Designing a small helical binder for pancreas/duodenum homeobox protein 1

An arginine sits at the edge of a greasy patch on this target, offering both a long side chain to lean against and a charged tip for hydrogen bonds. The protein, possibly a single domain, is listed as pancreas/duodenum homeobox protein 1 from Thermodesulfobacteriota. All the structures and binding effects described here were computed, and none was measured.

Target sequence: MSNYHTVFNKELLLSVFPPERTDEFFEALFGGAEEGAYDIELSFVQGSEDQLEFSLDLLQRQGKCLVCSLTYGLPQVFSRHPIININKMVKELLLAVNKDSSTAKWKLNNTQEISKQKHSIPLIVTF

Starting binder, 73 residues: SKEEVKRLLRRLKEEAPPKFRLAFAIGLYNVEVQSKEQIIEMLRRKIKAAEEYGGSERAIRMLKRMLRKVEAQ

Backbone model:
Amino acid sequence: MSNYHTVFNKELLLSVFPPERTDEFFEALFGGAEEGAYDIELSFVQGSEDQLEFSLDLLQRQGKCLVCSLTYGLPQVFSRHPIININKMVKELLLAVNKDSSTAKWKLNNTQEISKQKHSIPLIVTF
Amino acid sequence: SKEEVKRLLRRLKEEAPPKFRLAFAIGLYNVEVQSKEQIIEMLRRKIKAAEEYGGSERAIRMLKRMLRKVEAQ
Repeated sequence: MSNYHTVFNKELLLSVFPPERTDEFFEALFGGAEEGAYDIELSFVQGSEDQLEFSLDLLQRQGKCLVCSLTYGLPQVFSRHPIININKMVKELLLAVNKDSSTAKWKLNNTQEISKQKHSIPLIVTF
Repeated sequence: SKEEVKRLLRRLKEEAPPKFRLAFAIGLYNVEVQSKEQIIEMLRRKIKAAEEYGGSERAIRMLKRMLRKVEAQ
């Protein structure tokens, strides 16, 4: 279980948070009339004995304005939104490394602006 | 006061250029769970974005008026 990078490969992360969930989120928020400004991707950053760090990456869609979307409010939204469903994501991620999600805790940290085209919302899982 | 903020955000969502509509939708989703200080920060960020990225002067004035109302509470 010490090789987290092998477990949290792209195929697994896409199964935990598939790209279709991003459009479901915007459909719920807008009714689908206006397309969202970004794609949401789950990525793995690092892990230790008792902590895993993932990132919800916000990737600007062509022709849209990520900075205009003011992603600073998203951690509060994502923490509560049934379509994003962080609780379910964490359960699936911990199952992949044979950890019990019932005692695990998670949090979303503040949005980090990596570039004009990419923002990051850190997801910290402690177990 | 949260109801007044929500009414403003709904109005601005309807009137805003497409590039800003997502920000107002996100703001609406959060208002009920935000503290006074978080609402102030949200309003300040929306004003700054509107000034930097081509928002309407009317929207900016409405947001600034609401910010002053919330700050005075």

That arginine, the target's Arg80, met Tyr29, Asn30 and Val33 on the binder's second helix. The same helix laid Leu22 and Ile26 across the greasy patch, while the third helix rested against the target's Val67, Cys68, Leu70 and Tyr72. A script chose the replacements, and each candidate was built from the best design so far and compared with it.

The first candidate combined L22Y and Q38W and was predicted to be strongly deleterious. The binder's Leu22 had nestled among the target's Phe26, Phe30, Tyr38 and Ser69, while Gln38, on the third helix, only grazed target Gln76. The variant could not be placed reliably. Tyrosine may be too bulky for that pocket, though the tryptophan could share the blame.

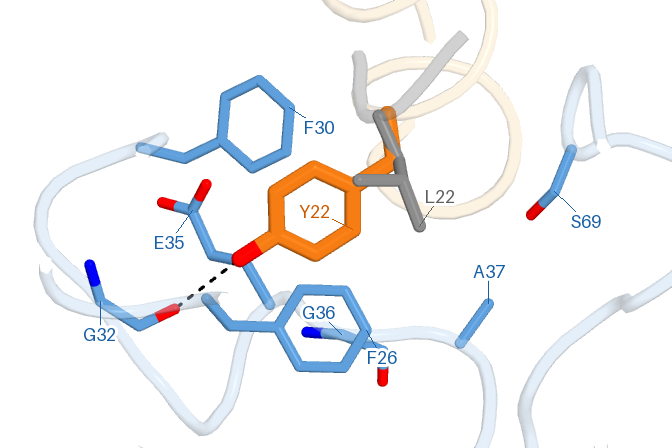
L22Y, with the old side chain in gray, the new one in orange, and target residues including Phe26, Phe30 and Ser69 in blue. These views use one predicted model apiece and draw its polar contacts as dashes; some don't hold up in repeat predictions, and the text doesn't count them.

F20L with I26E came out far behind in the prediction. On the second helix, Phe20 had touched target Cys68, and Ile26 had covered target Gly73 and Leu74. No trustworthy complex emerged, plausibly because burying glutamate's charge against a nonpolar surface is costly.

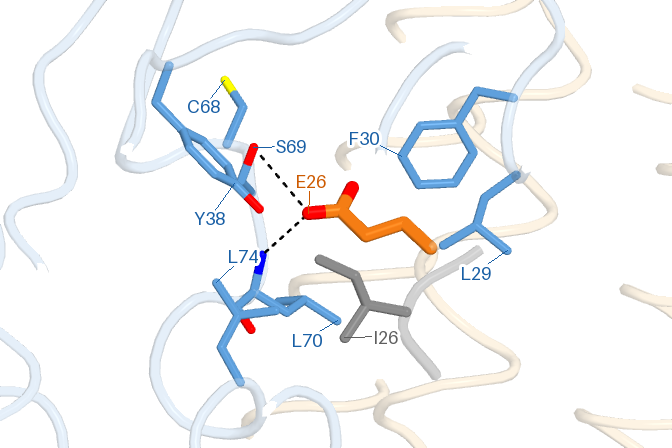
I26E near target Leu29, Leu70 and Leu74.

S1G with K13R was predicted to be beneficial, and both replacements were carried forward. The binder's first residue had no lasting target contact in either form. Lys13, on the first helix, had brushed target Leu29, and the arginine held no steady contact, so the interface does not explain the gain.

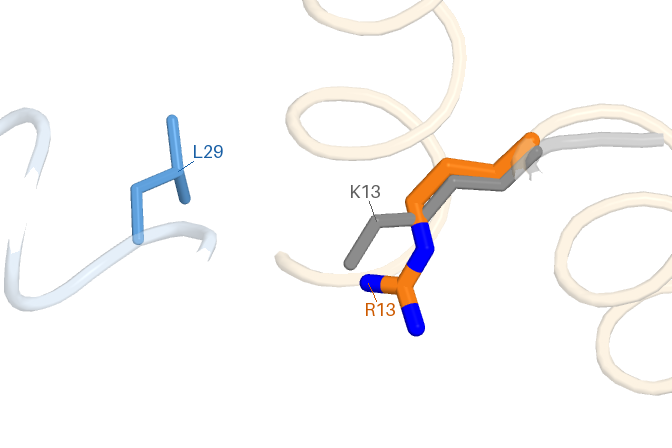
K13R with target Leu29.

For K19R with K46H, the predicted effect was strongly negative. Lys19, on the second helix, had rested on target Cys68, while Lys46, on the third, lay against target Leu70 and hydrogen-bonded to target Tyr72. The variant's placement was too uncertain to show which change mattered.

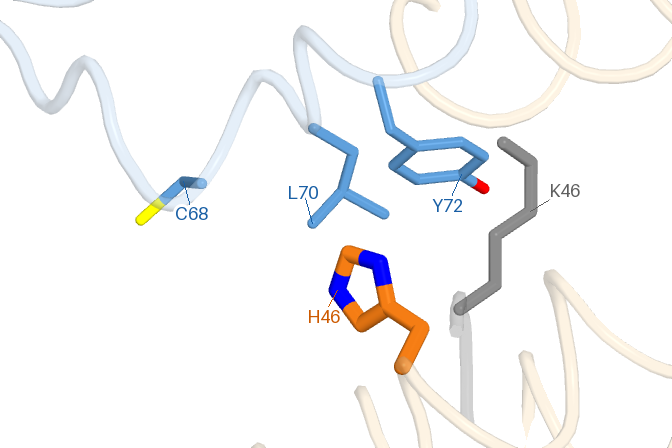
K46H laid onto the earlier design's pose, with target Cys68, Leu70 and Tyr72.

The pair F20M and I26M was predicted to be very harmful. The binder's contacts from Phe20 to target Cys68 and from Ile26 to target Gly73 and Leu74 gave way to an unreliable model. Methionine is also hydrophobic, which suggests that shape or rigidity matters at one or both positions.

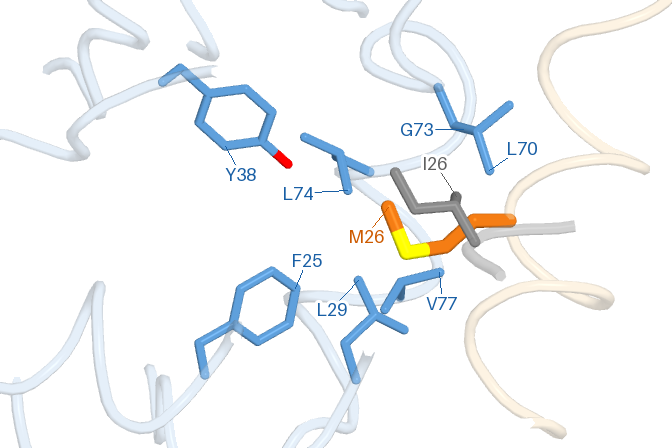
I26M with target Gly73, Leu74 and Val77.

Y29L with R45L fell far behind in the prediction. The binder's Tyr29 had touched the target's Leu29, Val77, Arg80 and His81, with a backbone hydrogen bond to Arg80. Leucine there reached only Leu29 and Val77. On the binder's third helix, position 45 stayed against target Tyr72, so the lost contacts point toward Y29L without isolating it.

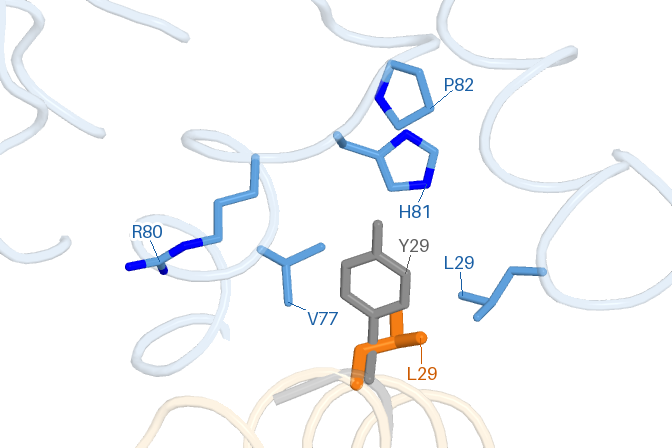
Y29L with target Leu29, Val77, Arg80 and His81.

R45W alone was predicted to be deleterious. Tryptophan leaned on target Tyr72 as arginine had, and the binder's Ile26 even gained contacts with target Leu29 and Val77. The contacts do not account for the setback; perhaps arginine's charge or flexibility suits this spot.

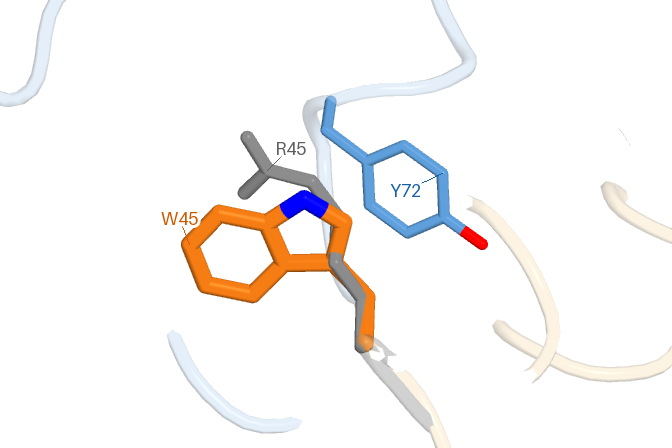
R45W beside target Tyr72.

Combining I26L and R45Y had a large negative predicted effect. The binder's Ile26 had sat on target Gly73 and Leu74, and its Arg45 on target Tyr72, but no dependable arrangement was found afterward. Leucine branches differently from isoleucine and may fit less well, although losing the arginine could also have contributed.

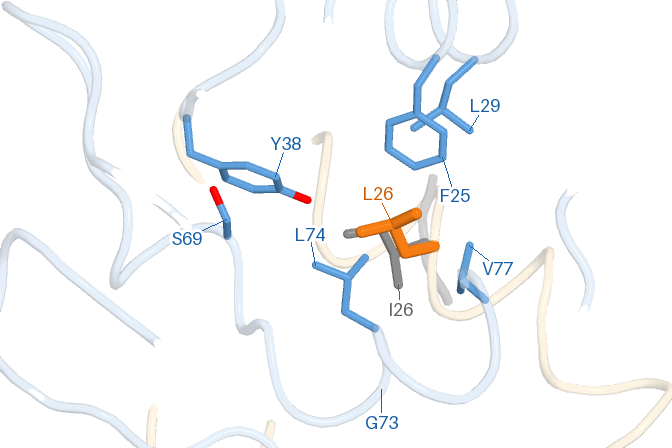
I26L with target Gly73, Leu74 and Val77.

R45E with Y53I was predicted to be severely harmful. Both positions lie on the third helix, where Arg45 had met target Tyr72 and Tyr53 had covered target Val67 and Cys68. The candidate reversed a charge and removed a broad ring, and its uncertain structure left the two effects inseparable.

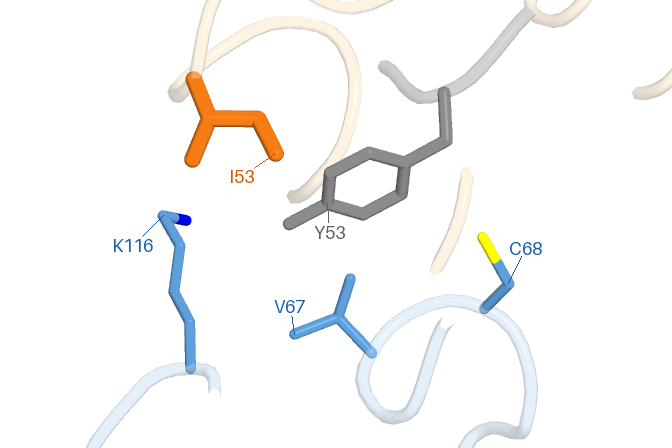
Y53I laid onto the earlier design's pose, with target Val67, Cys68 and Lys116.

The candidate carrying Q38N and R45V came out far behind in the prediction. The binder's Gln38 had only skimmed target Gln76, whereas its Arg45 lay against target Tyr72. No convincing complex resulted. Swapping a long, charged side chain for short valine seems the likelier cause.

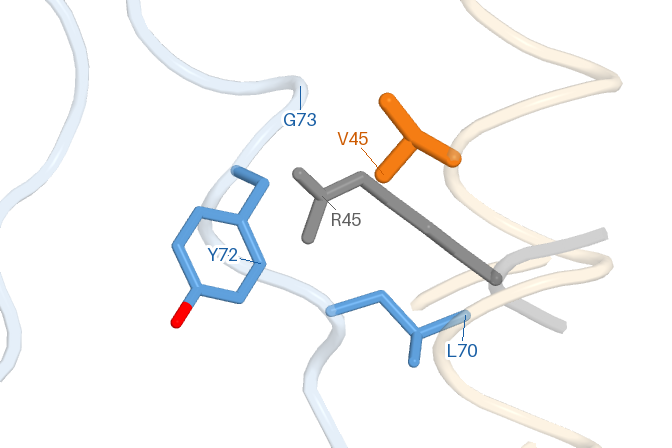
R45V with target Leu70, Tyr72 and Gly73.

F20Y together with R45L was predicted to be highly deleterious. The original residues had touched target Cys68 and Tyr72, respectively, and the new contacts could not be established. Tyrosine adds only a hydroxyl to phenylalanine, but its cost cannot be separated from that of losing the arginine.

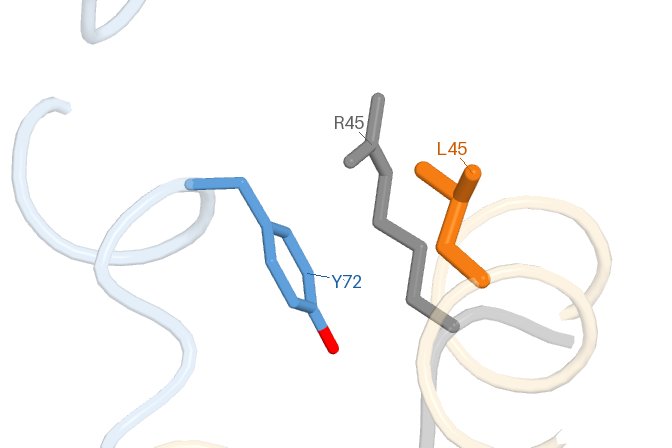
R45L laid onto the earlier design's pose, beside target Tyr72.

With R21E and A23E, the predicted effect was sharply negative. On the second helix, Arg21 had formed a salt bridge with target Glu35, and Ala23 had tucked against target Ser69 and Leu70. The variant found no reliable position. One glutamate probably repelled Glu35, while the other may have forced charge into a tight space.

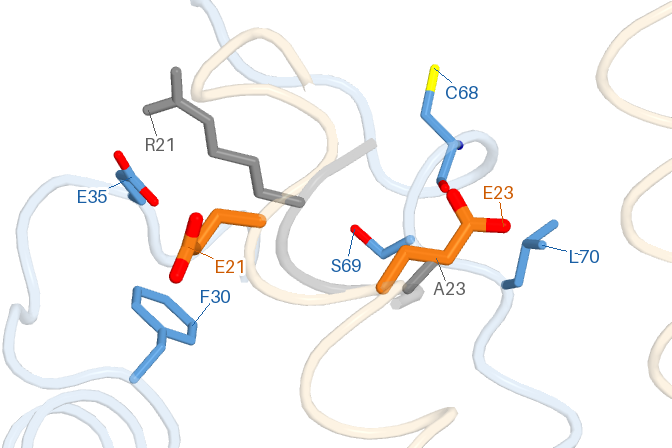
A23E and R21E laid onto the earlier design's pose, with target Glu35, Ser69 and Leu70.

E57K came out ahead in the prediction and joined the best design so far. This position on the fourth helix made no persistent target contact as either glutamate or lysine. The charge reversal might have improved electrostatics within the binder or at long range, but the contacts offer no explanation.

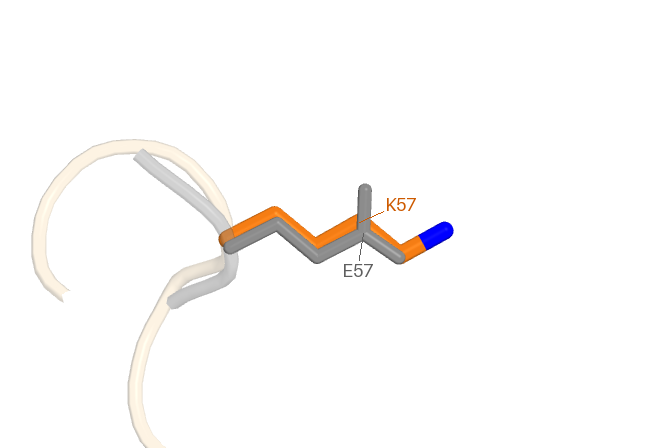
E57K, with no target residue close enough to be drawn.

L22F by itself was predicted to be very harmful. The binder's leucine had fitted among the target's Phe26, Phe30, Tyr38 and Ser69, and with phenylalanine the complex could no longer be modelled with confidence. Together with the earlier tyrosine candidate, this suggests a pocket lined with aromatic rings that has no room for another.

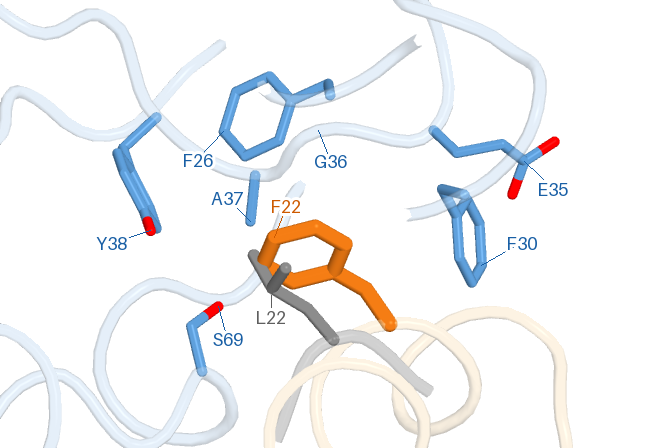
L22F among target Phe26, Phe30, Tyr38 and Ser69.

Pairing N30Y with K46R had a strongly negative predicted effect. The binder's Asn30 had hydrogen-bonded to the target's Gly73 backbone and Arg80 while touching its Gln76, and binder Lys46 had rested on target Leu70. The new arrangement was uncertain. Tyrosine probably cannot mimic a compact amide that both donates and accepts hydrogen bonds, though K46R may also have mattered.

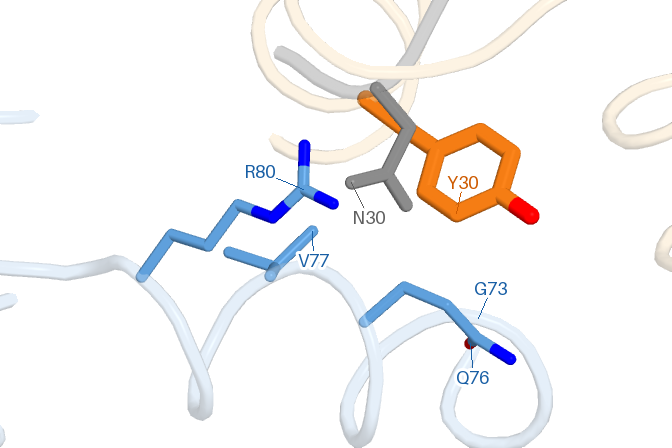
N30Y with target Gly73, Gln76 and Arg80.

R45Q with K46A landed far behind in the prediction. These binder neighbors had covered target Tyr72 and Leu70, respectively, and the variant had no dependable placement. Shortening both side chains and removing their charges may have left the third helix poorly supported.

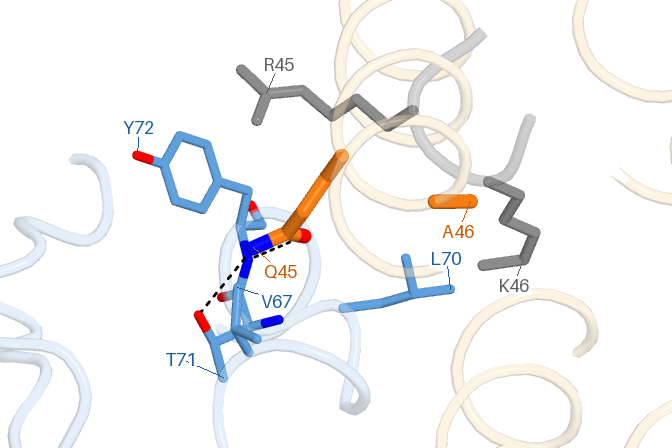
R45Q and K46A with target Val67, Leu70 and Tyr72.

K46L with M66E was predicted to be helpful, and both were kept. The binder's Leu46 still touched target Leu70, while position 66, on the fourth helix, had no steady target contact before or after. Binder Ile26 gained contacts with target Leu29, Leu70 and Val77. Meanwhile, binder Ala23 and Ala49 lost touch with target Leu70, and binder Met42 lost a backbone hydrogen bond to target Tyr72. Leucine against leucine is a plausible hydrophobic match, but neither replacement was tested alone.

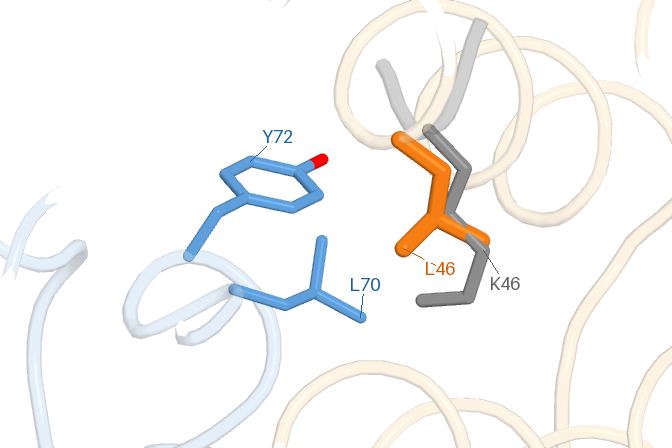
K46L with target Leu70 and Tyr72.

R13K with Y29F was predicted to be strongly deleterious. Binder position 13 had no lasting contact either way. At position 29, phenylalanine kept target Leu29 and Val77 but lost target Arg80 and His81, including the backbone hydrogen bond. The binder's Asn30 also lost its bond to Arg80, and its Ile26 parted from target Leu29. New contacts from binder Asn30 and Val33 to target Gly73 and Gln76 apparently did not compensate. The tyrosine hydroxyl may help seat this end of the helix, although the reversal at position 13 could have contributed.

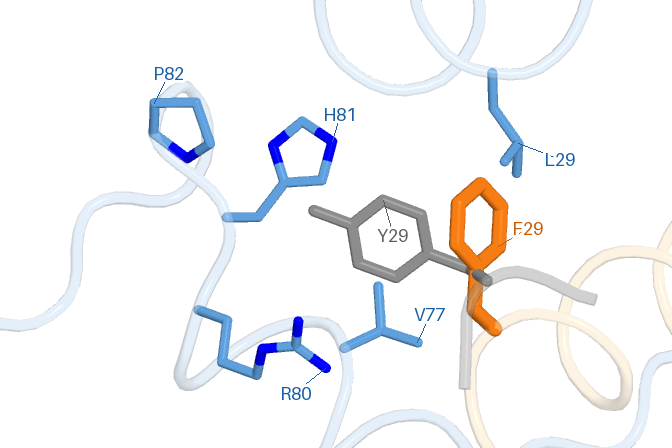
Y29F with target Leu29, Val77, Arg80 and His81.

A23F with L46Q came out far behind in the prediction. The binder's Ala23 had touched only target Ser69, and phenylalanine added target Cys68 and Leu70. Binder position 46 stayed against Leu70. However, binder Ile26 lost target Leu29 and Val77, and binder Met42 lost Leu70. The ring may have wedged the surfaces apart, or glutamine may suit Leu70 less well.

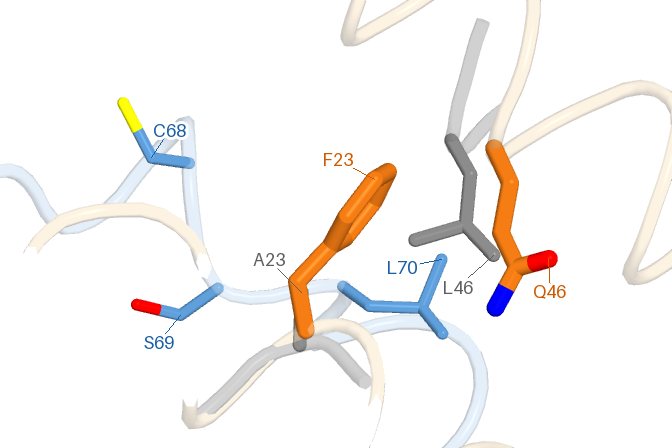
A23F and L46Q with target Cys68, Ser69 and Leu70.

The best design overall carried S1G, K13R, K46L, E57K and M66E. It came out far ahead of the start in the prediction, with a confidently modelled interface.

Final sequence: GKEEVKRLLRRLREEAPPKFRLAFAIGLYNVEVQSKEQIIEMLRRLIKAAEEYGGSKRAIRMLKRELRKVEAQ

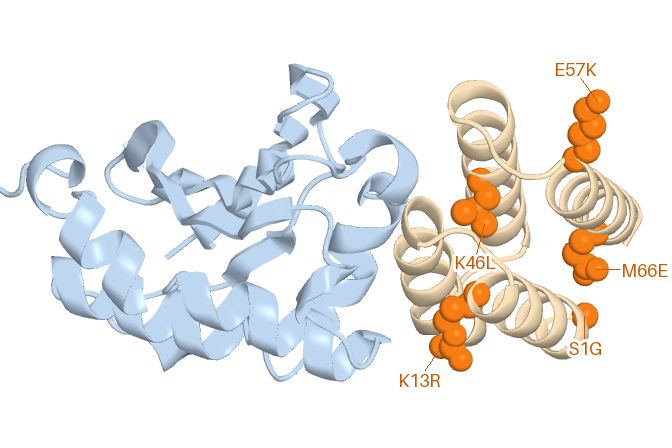
The whole final complex, with the target in pale blue, the binder in pale orange and the side chains that differ from the start as orange spheres.

Against this target, the predictions favor a binder whose second helix carries closely fitted hydrophobic side chains: leucine at 22 against target Phe26 and Tyr38, and isoleucine at 26 across target Leu29, Leu70, Gly73, Leu74 and Val77. At one end of that helix, they favor Tyr29 and Asn30 engaging target Arg80. At the other, they favor Phe20 on target Cys68, a positive residue at 21 facing target Glu35, and a small one at 23.

On the third helix, the favored design placed Leu46 on target Leu70, Tyr53 over target Cys65, Val67 and Cys68, and Arg45 against target Tyr72. That arginine also formed a salt bridge with target Glu113 in the final model, which may explain why every candidate replacing it fell behind.

Most of these preferences rest on paired replacements, so the clearest things to avoid are phenylalanine at 22 and tryptophan at 45. More tentatively, the predictions disfavor acids at 21, 23 and 26, large rings at 23 and 30, and loss of the hydroxyl at 29. They favor preserving the second helix and looking beyond it for gains, including at positions that make no steady contact with the target.